Side-chain swaps in a minibinder against a streptococcal DUF1722 protein

The target is a DUF1722 domain-containing protein from Streptococcus.

Target sequence: MVEKSIKKQAEELWARYKYEVLSQSPKIYLEIRQYLKSDVVDLSEVHRLIEQARGMEENRQYVYTAMQHMWGYFKKVARPEEKRDFLFRLEQYAAGSVDKGTLIKALQDLLKHYPNTYLSNTSILKEDDE

Starting binder sequence: SDEDEDDRRKKAMYRAQLYDFAREFIRKNASAEDLSALMQLMNAFDNTDDEEEMIQLVLDMEGMVDDASGHPDDDDEFFRRFRFSN

This is the structural model for those sequences.
Amino acid sequence: MVEKSIKKQAEELWARYKYEVLSQSPKIYLEIRQYLKSDVVDLSEVHRLIEQARGMEENRQYVYTAMQHMWGYFKKVARPEEKRDFLFRLEQYAAGSVDKGTLIKALQDLLKHYPNTYLSNTSILKEDDE
Amino acid sequence: SDEDEDDRRKKAMYRAQLYDFAREFIRKNASAEDLSALMQLMNAFDNTDDEEEMIQLVLDMEGMVDDASGHPDDDDEFFRRFRFSN
């Protein structure tokens, strides 16, 4: 019987928050990845780093990068028009014409049409009930 | 100086992550165009002392791996295997 070690609990916590963290702080994103290379990790340290990222002000470049990474889950299954639409919304976001919520909604709609277990639990697509 | 050593250690950390992604990209891709893009990213990394640029280049390389390999599975353990320190 496989026990759920602290390391595994930390990795599961990380998997849930990695795209939200990426959208807020690429630096903290890479810090957590490096921290989790250790054999022994503290779950509270992973929580602390996640909360540090969540407290940061929105940066359009960081959000853009995170949205691109999540879009990759749909790249091979999406129809050509869905691809054109999403990439257009990314450019609108980069230009300041739409907000982050527009991109989150687009990814949520894609997830409904193309279910993915990993993304269905990611915090950035679940936190926004608007 | 101590700051110079800290800067070298920091860059080495980002370089290790960059190289992990680059090795995965090479393993999964053979086109000359893709290798050219890889070399451009690695040159840009070697030529920068700006931490934010280093971070962005690591993320750009991760994006290239994602494009080449399809997608991360349901289980984040695939990426964890590439990040196993021994």

All structures and binding effects described here are computed predictions, not laboratory measurements.

In round 1, the binder swap L59D is predicted to be binding-neutral. L59, in helix 3, lies against target L22, P26, Y29 and T65. Aspartate gives up these contacts, and in a shifted pose both it and binder D66 hydrogen-bond to target H69. The new bonds may offset the lost packing. The starting design remains the parent sequence.

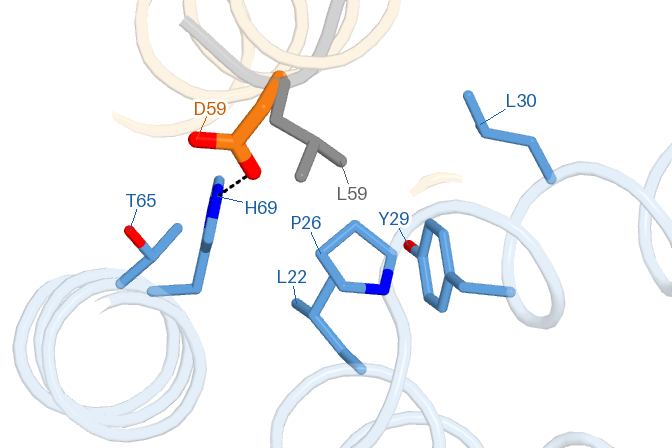
L59D is shown with the old side chain gray, the new one orange, and target L22, P26, Y29, L30, T65 and H69 blue. Throughout, dashed lines are the polar contacts of just the one model drawn; only those that persist from model to model count as bonds in the text.

Relative to the parent sequence, L59W in round 2 is predicted to bind far worse. Tryptophan still reaches target L22, P26 and T65, but it loses Y29 and the binder moves. The site appears too tight for so large a ring, and leucine stays.

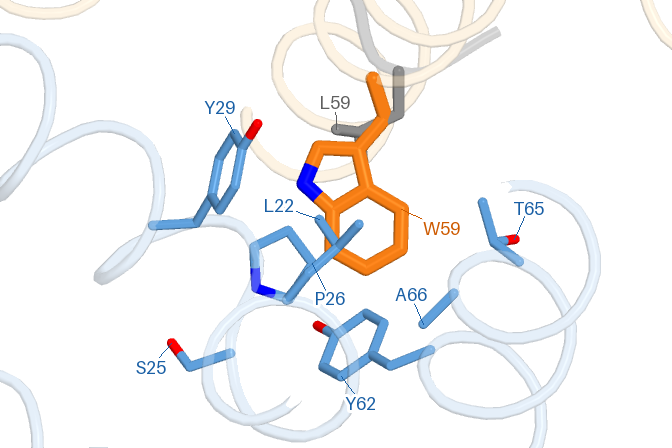
L59W is shown with target L22, S25, P26, Y29, Y62, T65 and A66.

Round 3 evaluates Y14E in helix 1, and this binder is expected to bind far more weakly. Y14 rests on target L30, whereas the glutamate variant cannot be placed reliably on the target. A charged group is probably a poor cover for leucine. The swap is dropped.

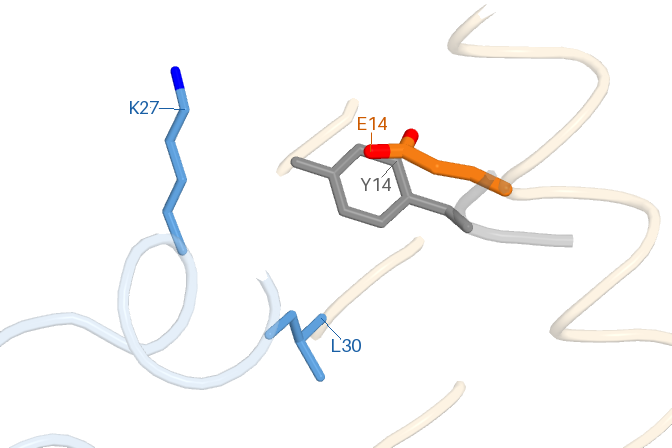
Y14E is laid onto the earlier pose, with target K27 and L30.

If the binder acquires E51Y, as in round 4, the modelled complex is about as stable as before. E51, in helix 3, lies against target K27 and forms a salt bridge with it. Tyrosine finds no lasting partner as the pose shifts, which suggests that the bridge is dispensable. The parent sequence is unchanged.

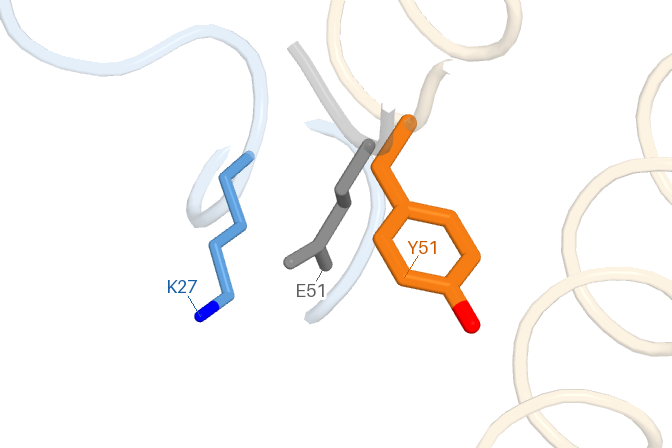
E51Y is shown with target K27.

In round 5, D67W is computed to be binding-neutral. This helix 3 position trades a salt bridge with target K75 for a glancing contact with the same lysine. The repositioned binder seems to tolerate the loss, but the swap is not adopted.

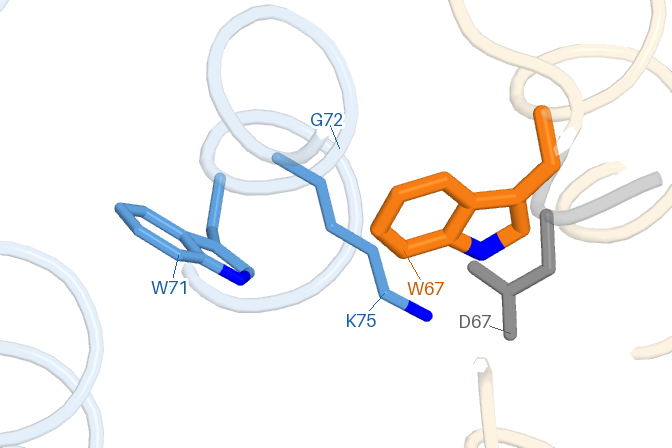
D67W is shown with target W71, G72 and K75.

Compared with the parent sequence, Q17I in round 6 is predicted to bind better. Q17, in helix 1, lies against target L30 and hydrogen-bonds to its backbone and to target R33. Isoleucine forgoes those bonds and packs against target L30 and Q34, so nonpolar contact may be worth more here. Elsewhere, binder E52 settles against target Y62, and binder D75 forms a salt bridge with target K83. Q17I is carried forward.

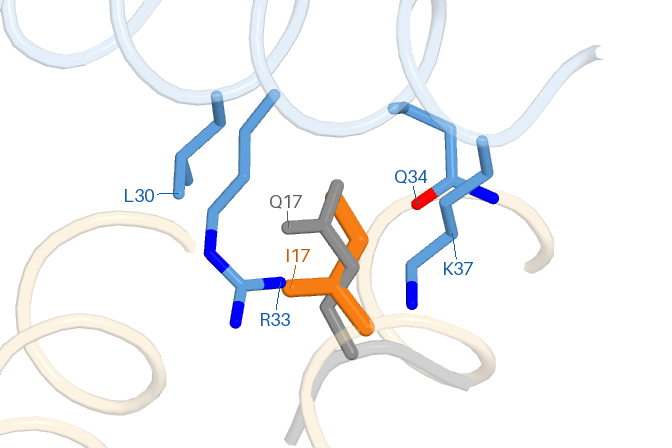
Q17I is shown with target L30, R33, Q34 and K37.

Round 7 tests Y14M, and predicted binding is far weaker. Methionine does not hold the contact that tyrosine makes with target L30. The binder shifts and loses its new contacts with target Q34 and K83. Since both a charged and a flexible nonpolar replacement fare badly, the tyrosine ring probably matters, and Y14 is retained.

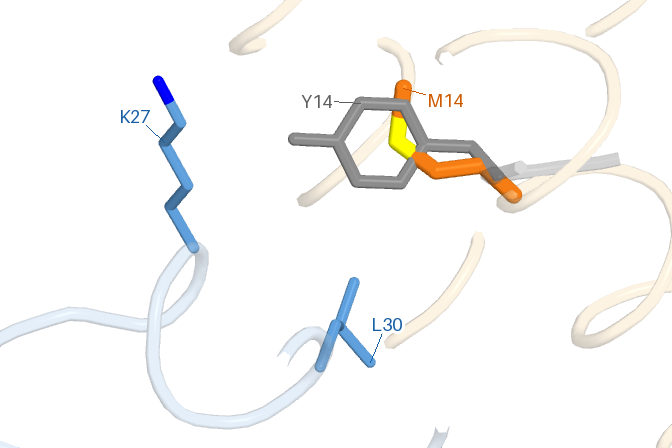
Y14M is shown with target K27 and L30.

With L59V in round 8, the complex is expected to be more stable. Leucine contacts target L22, P26 and Y29, while valine contacts L22, L30 and H69 and adds a backbone hydrogen bond to H69. The smaller side chain may let helix 3 sit more snugly. The gain comes even though binder I17 leaves target L30, binder E51 stops packing against target K27, and the bridge to target K83 disappears. The parent sequence now carries Q17I and L59V.

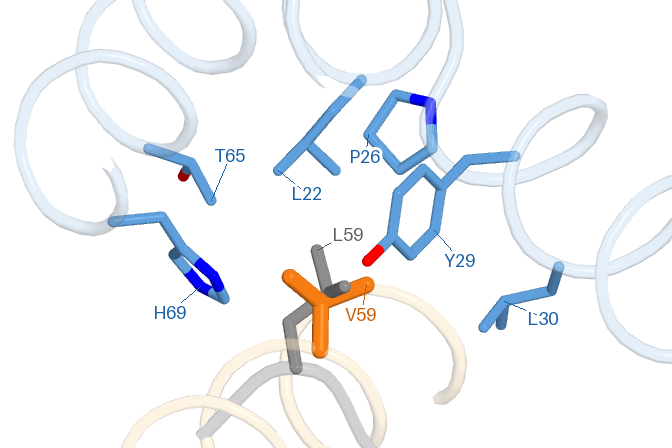
L59V is shown with target L22, P26, Y29, L30, T65 and H69.

In round 9, D73Y is a predicted loss for binding. D73, in the loop after helix 3, hydrogen-bonds to target N116, whereas tyrosine only grazes target R33 in an altered pose. New packing between binder F78 and target Y118 apparently does not compensate, and aspartate stays.

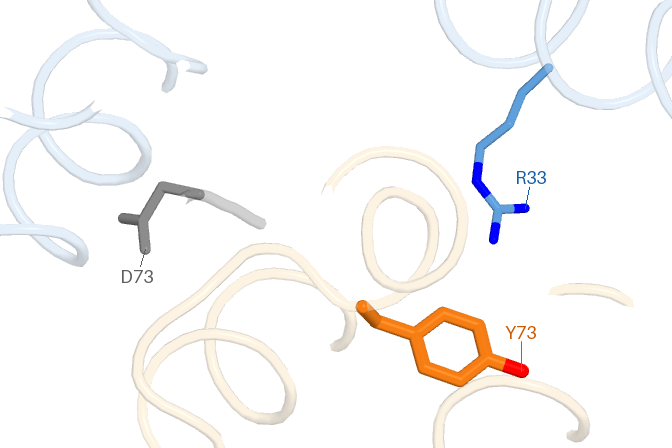
D73Y is shown with target R33, the old binder laid onto the new pose.

Relative to the parent sequence, I55E in round 10 is expected to bind worse. I55, in helix 3, covers target P26 and K27. Glutamate keeps only K27, and the salt bridge from binder E51 to that lysine is lost. A nonpolar side chain likely suits the proline ring and the lysine's hydrocarbon stem better. The swap is rejected.

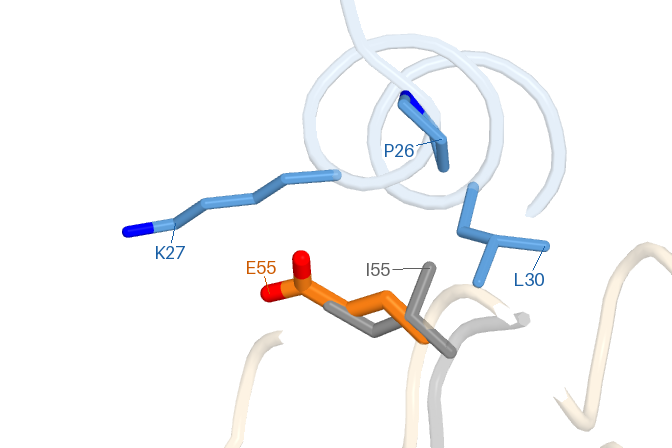
I55E is shown with target P26, K27 and L30.

Round 11 evaluates D75G, which is modelled to bind about as strongly as the parent sequence. D75, in helix 4, has no persistent partner at this stage, so there is probably little to lose. Glycine brushes target Y118, and binder E52 stops packing against target Y62. The swap is not kept.

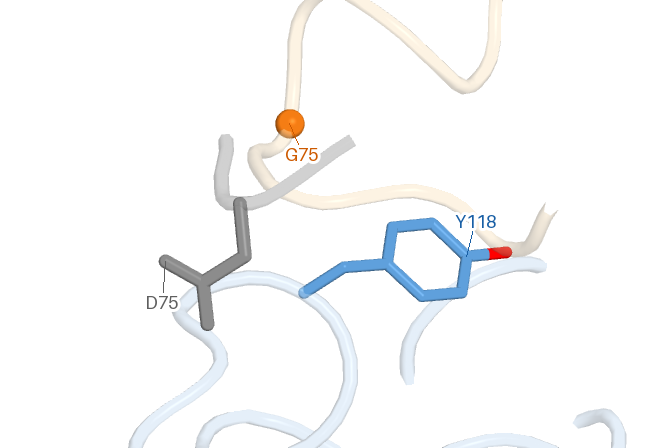
D75G is shown with target Y118, the old binder laid onto the new pose.

If the binder takes I17N, as in round 12, the predicted complex is less stable. I17 now only skims target Q34. Asparagine hydrogen-bonds to target R33, but the pose changes, with binder V59 leaving target L30 and binder E62 meeting target H69. Both amides tried here trail isoleucine, perhaps because bonding to R33 favors a poorer placement. I17 stays.

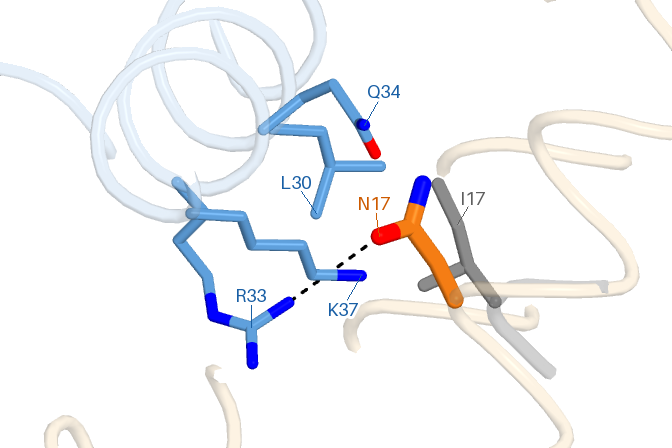
I17N is shown with target L30, R33, Q34 and K37.

In round 13, D67Y is a large computed loss for binding. The salt bridge with target K75 goes, tyrosine finds no stable contact, and binder V59 slides from target H69 to P26. Tryptophan loses the same bridge harmlessly in an earlier parent sequence, so the bridge alone does not explain the result. D67 is retained.

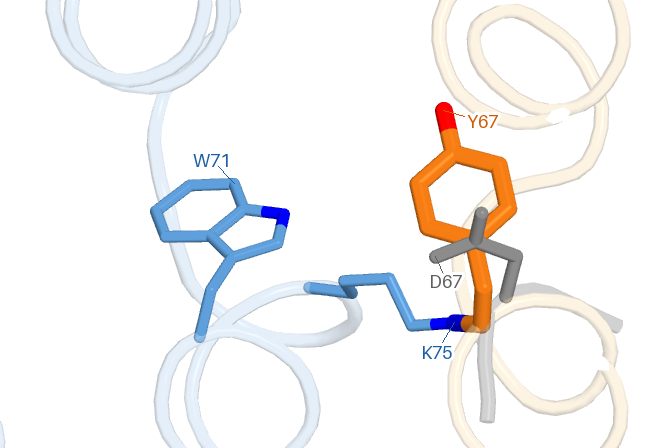
D67Y is shown with target W71 and K75, the old binder laid onto the new pose.

Compared with the parent sequence, F79W in round 14 is predicted to bind about the same. Although the pose shifts, neither ring at this helix 4 position engages the target consistently, which probably accounts for the tolerance. Phenylalanine stays.

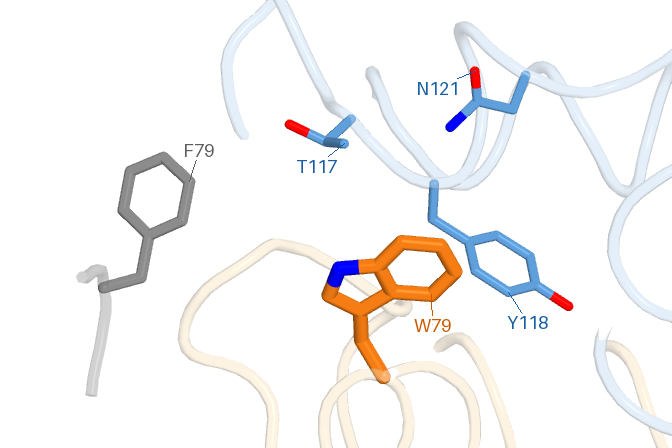
F79W is shown with target T117, Y118 and N121, the old binder laid onto the new pose.

Round 15 tests H71V, and this binder is expected to bind more weakly. The loop residue H71 lies against target G72 and Y73 and hydrogen-bonds to the G72 backbone. Valine, whose side chain is shorter and cannot form that bond, holds none of these contacts, and the binder moves. The swap is discarded.

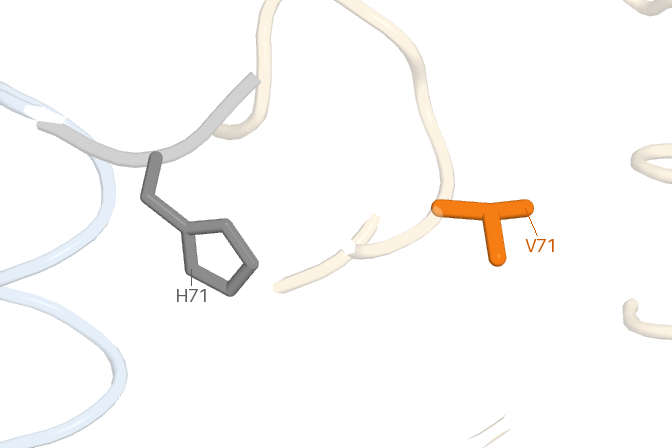
H71V is shown with the old binder laid onto the new pose and no target residue near enough to draw.

With H71F in round 16, the modelled complex is less stable. Phenylalanine keeps target Y73 but loses G72 and the hydrogen bond. In the shifted pose, the binder gains packing at target Q61 and Y29 and loses it at Y62 and H69. Together with valine, this suggests that histidine's polar ring is needed, and H71 stays.

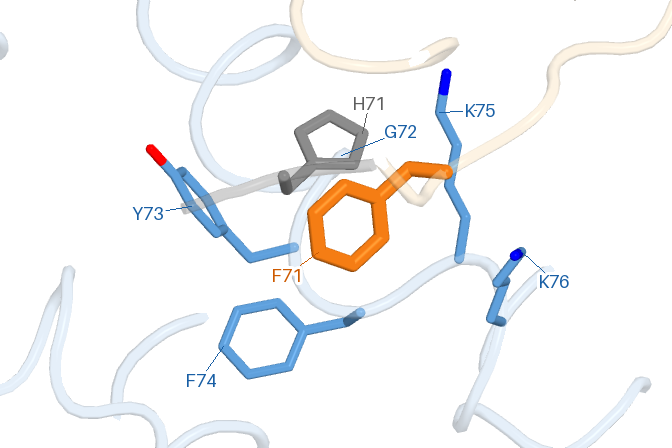
H71F is shown with target G72, Y73, F74, K75 and K76, the old binder laid onto the new pose.

In round 17, E52T is predicted to be binding-neutral. E52, in helix 3, rests against target Y62 and hydrogen-bonds to it, while threonine scarcely reaches it. That contact seems to contribute little, and the parent sequence is unchanged.

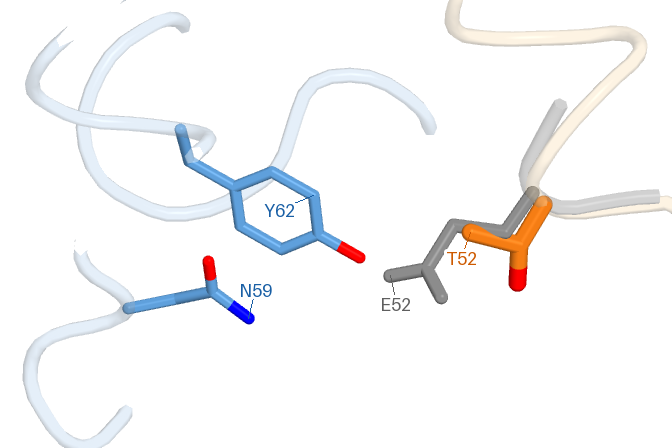
E52T is shown with target N59 and Y62.

The best design overall carries Q17I and L59V. It is predicted to bind better than the starting design, and its interface is modelled with confidence.

Final binder sequence: SDEDEDDRRKKAMYRAILYDFAREFIRKNASAEDLSALMQLMNAFDNTDDEEEMIQLVVDMEGMVDDASGHPDDDDEFFRRFRFSN

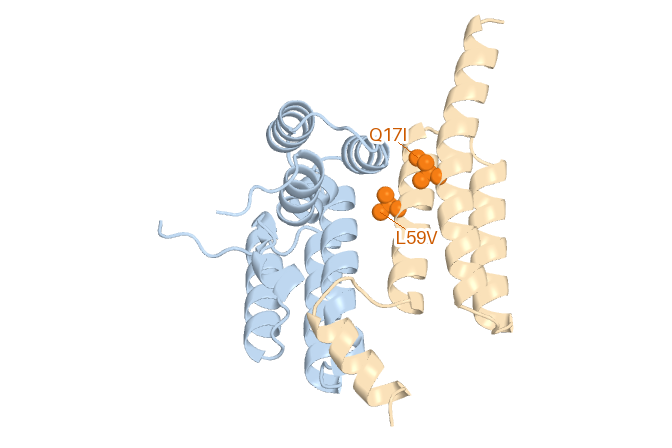
The final complex is shown with the target pale blue, the binder pale orange, and the Q17I and L59V side chains as orange spheres.

For this target, the predictions favor compact nonpolar side chains over its L22, P26 and L30 surface. Binder I55, V58 and V59 supply them, with V59 also reaching target H69. In helix 1, tyrosine is preferred at position 14, and isoleucine over an amide at 17. The binder loop does best with hydrogen-bonding side chains, H71 for the target G72 backbone and D73 for target N116. Binder D20 pairs with target K37, F21 contacts target R33, and E62 engages target Y29 and R33, although no swap tests these three.

The predictions argue against tryptophan at binder position 59, glutamate at 55, tyrosine at 67 or 73, and replacing Y14 or H71. Positions 51, 52, 75 and 79 each tolerate the one swap tried, without gain. Overall, they favor a close nonpolar fit around target L30 with the binder loop's hydrogen bonds left intact.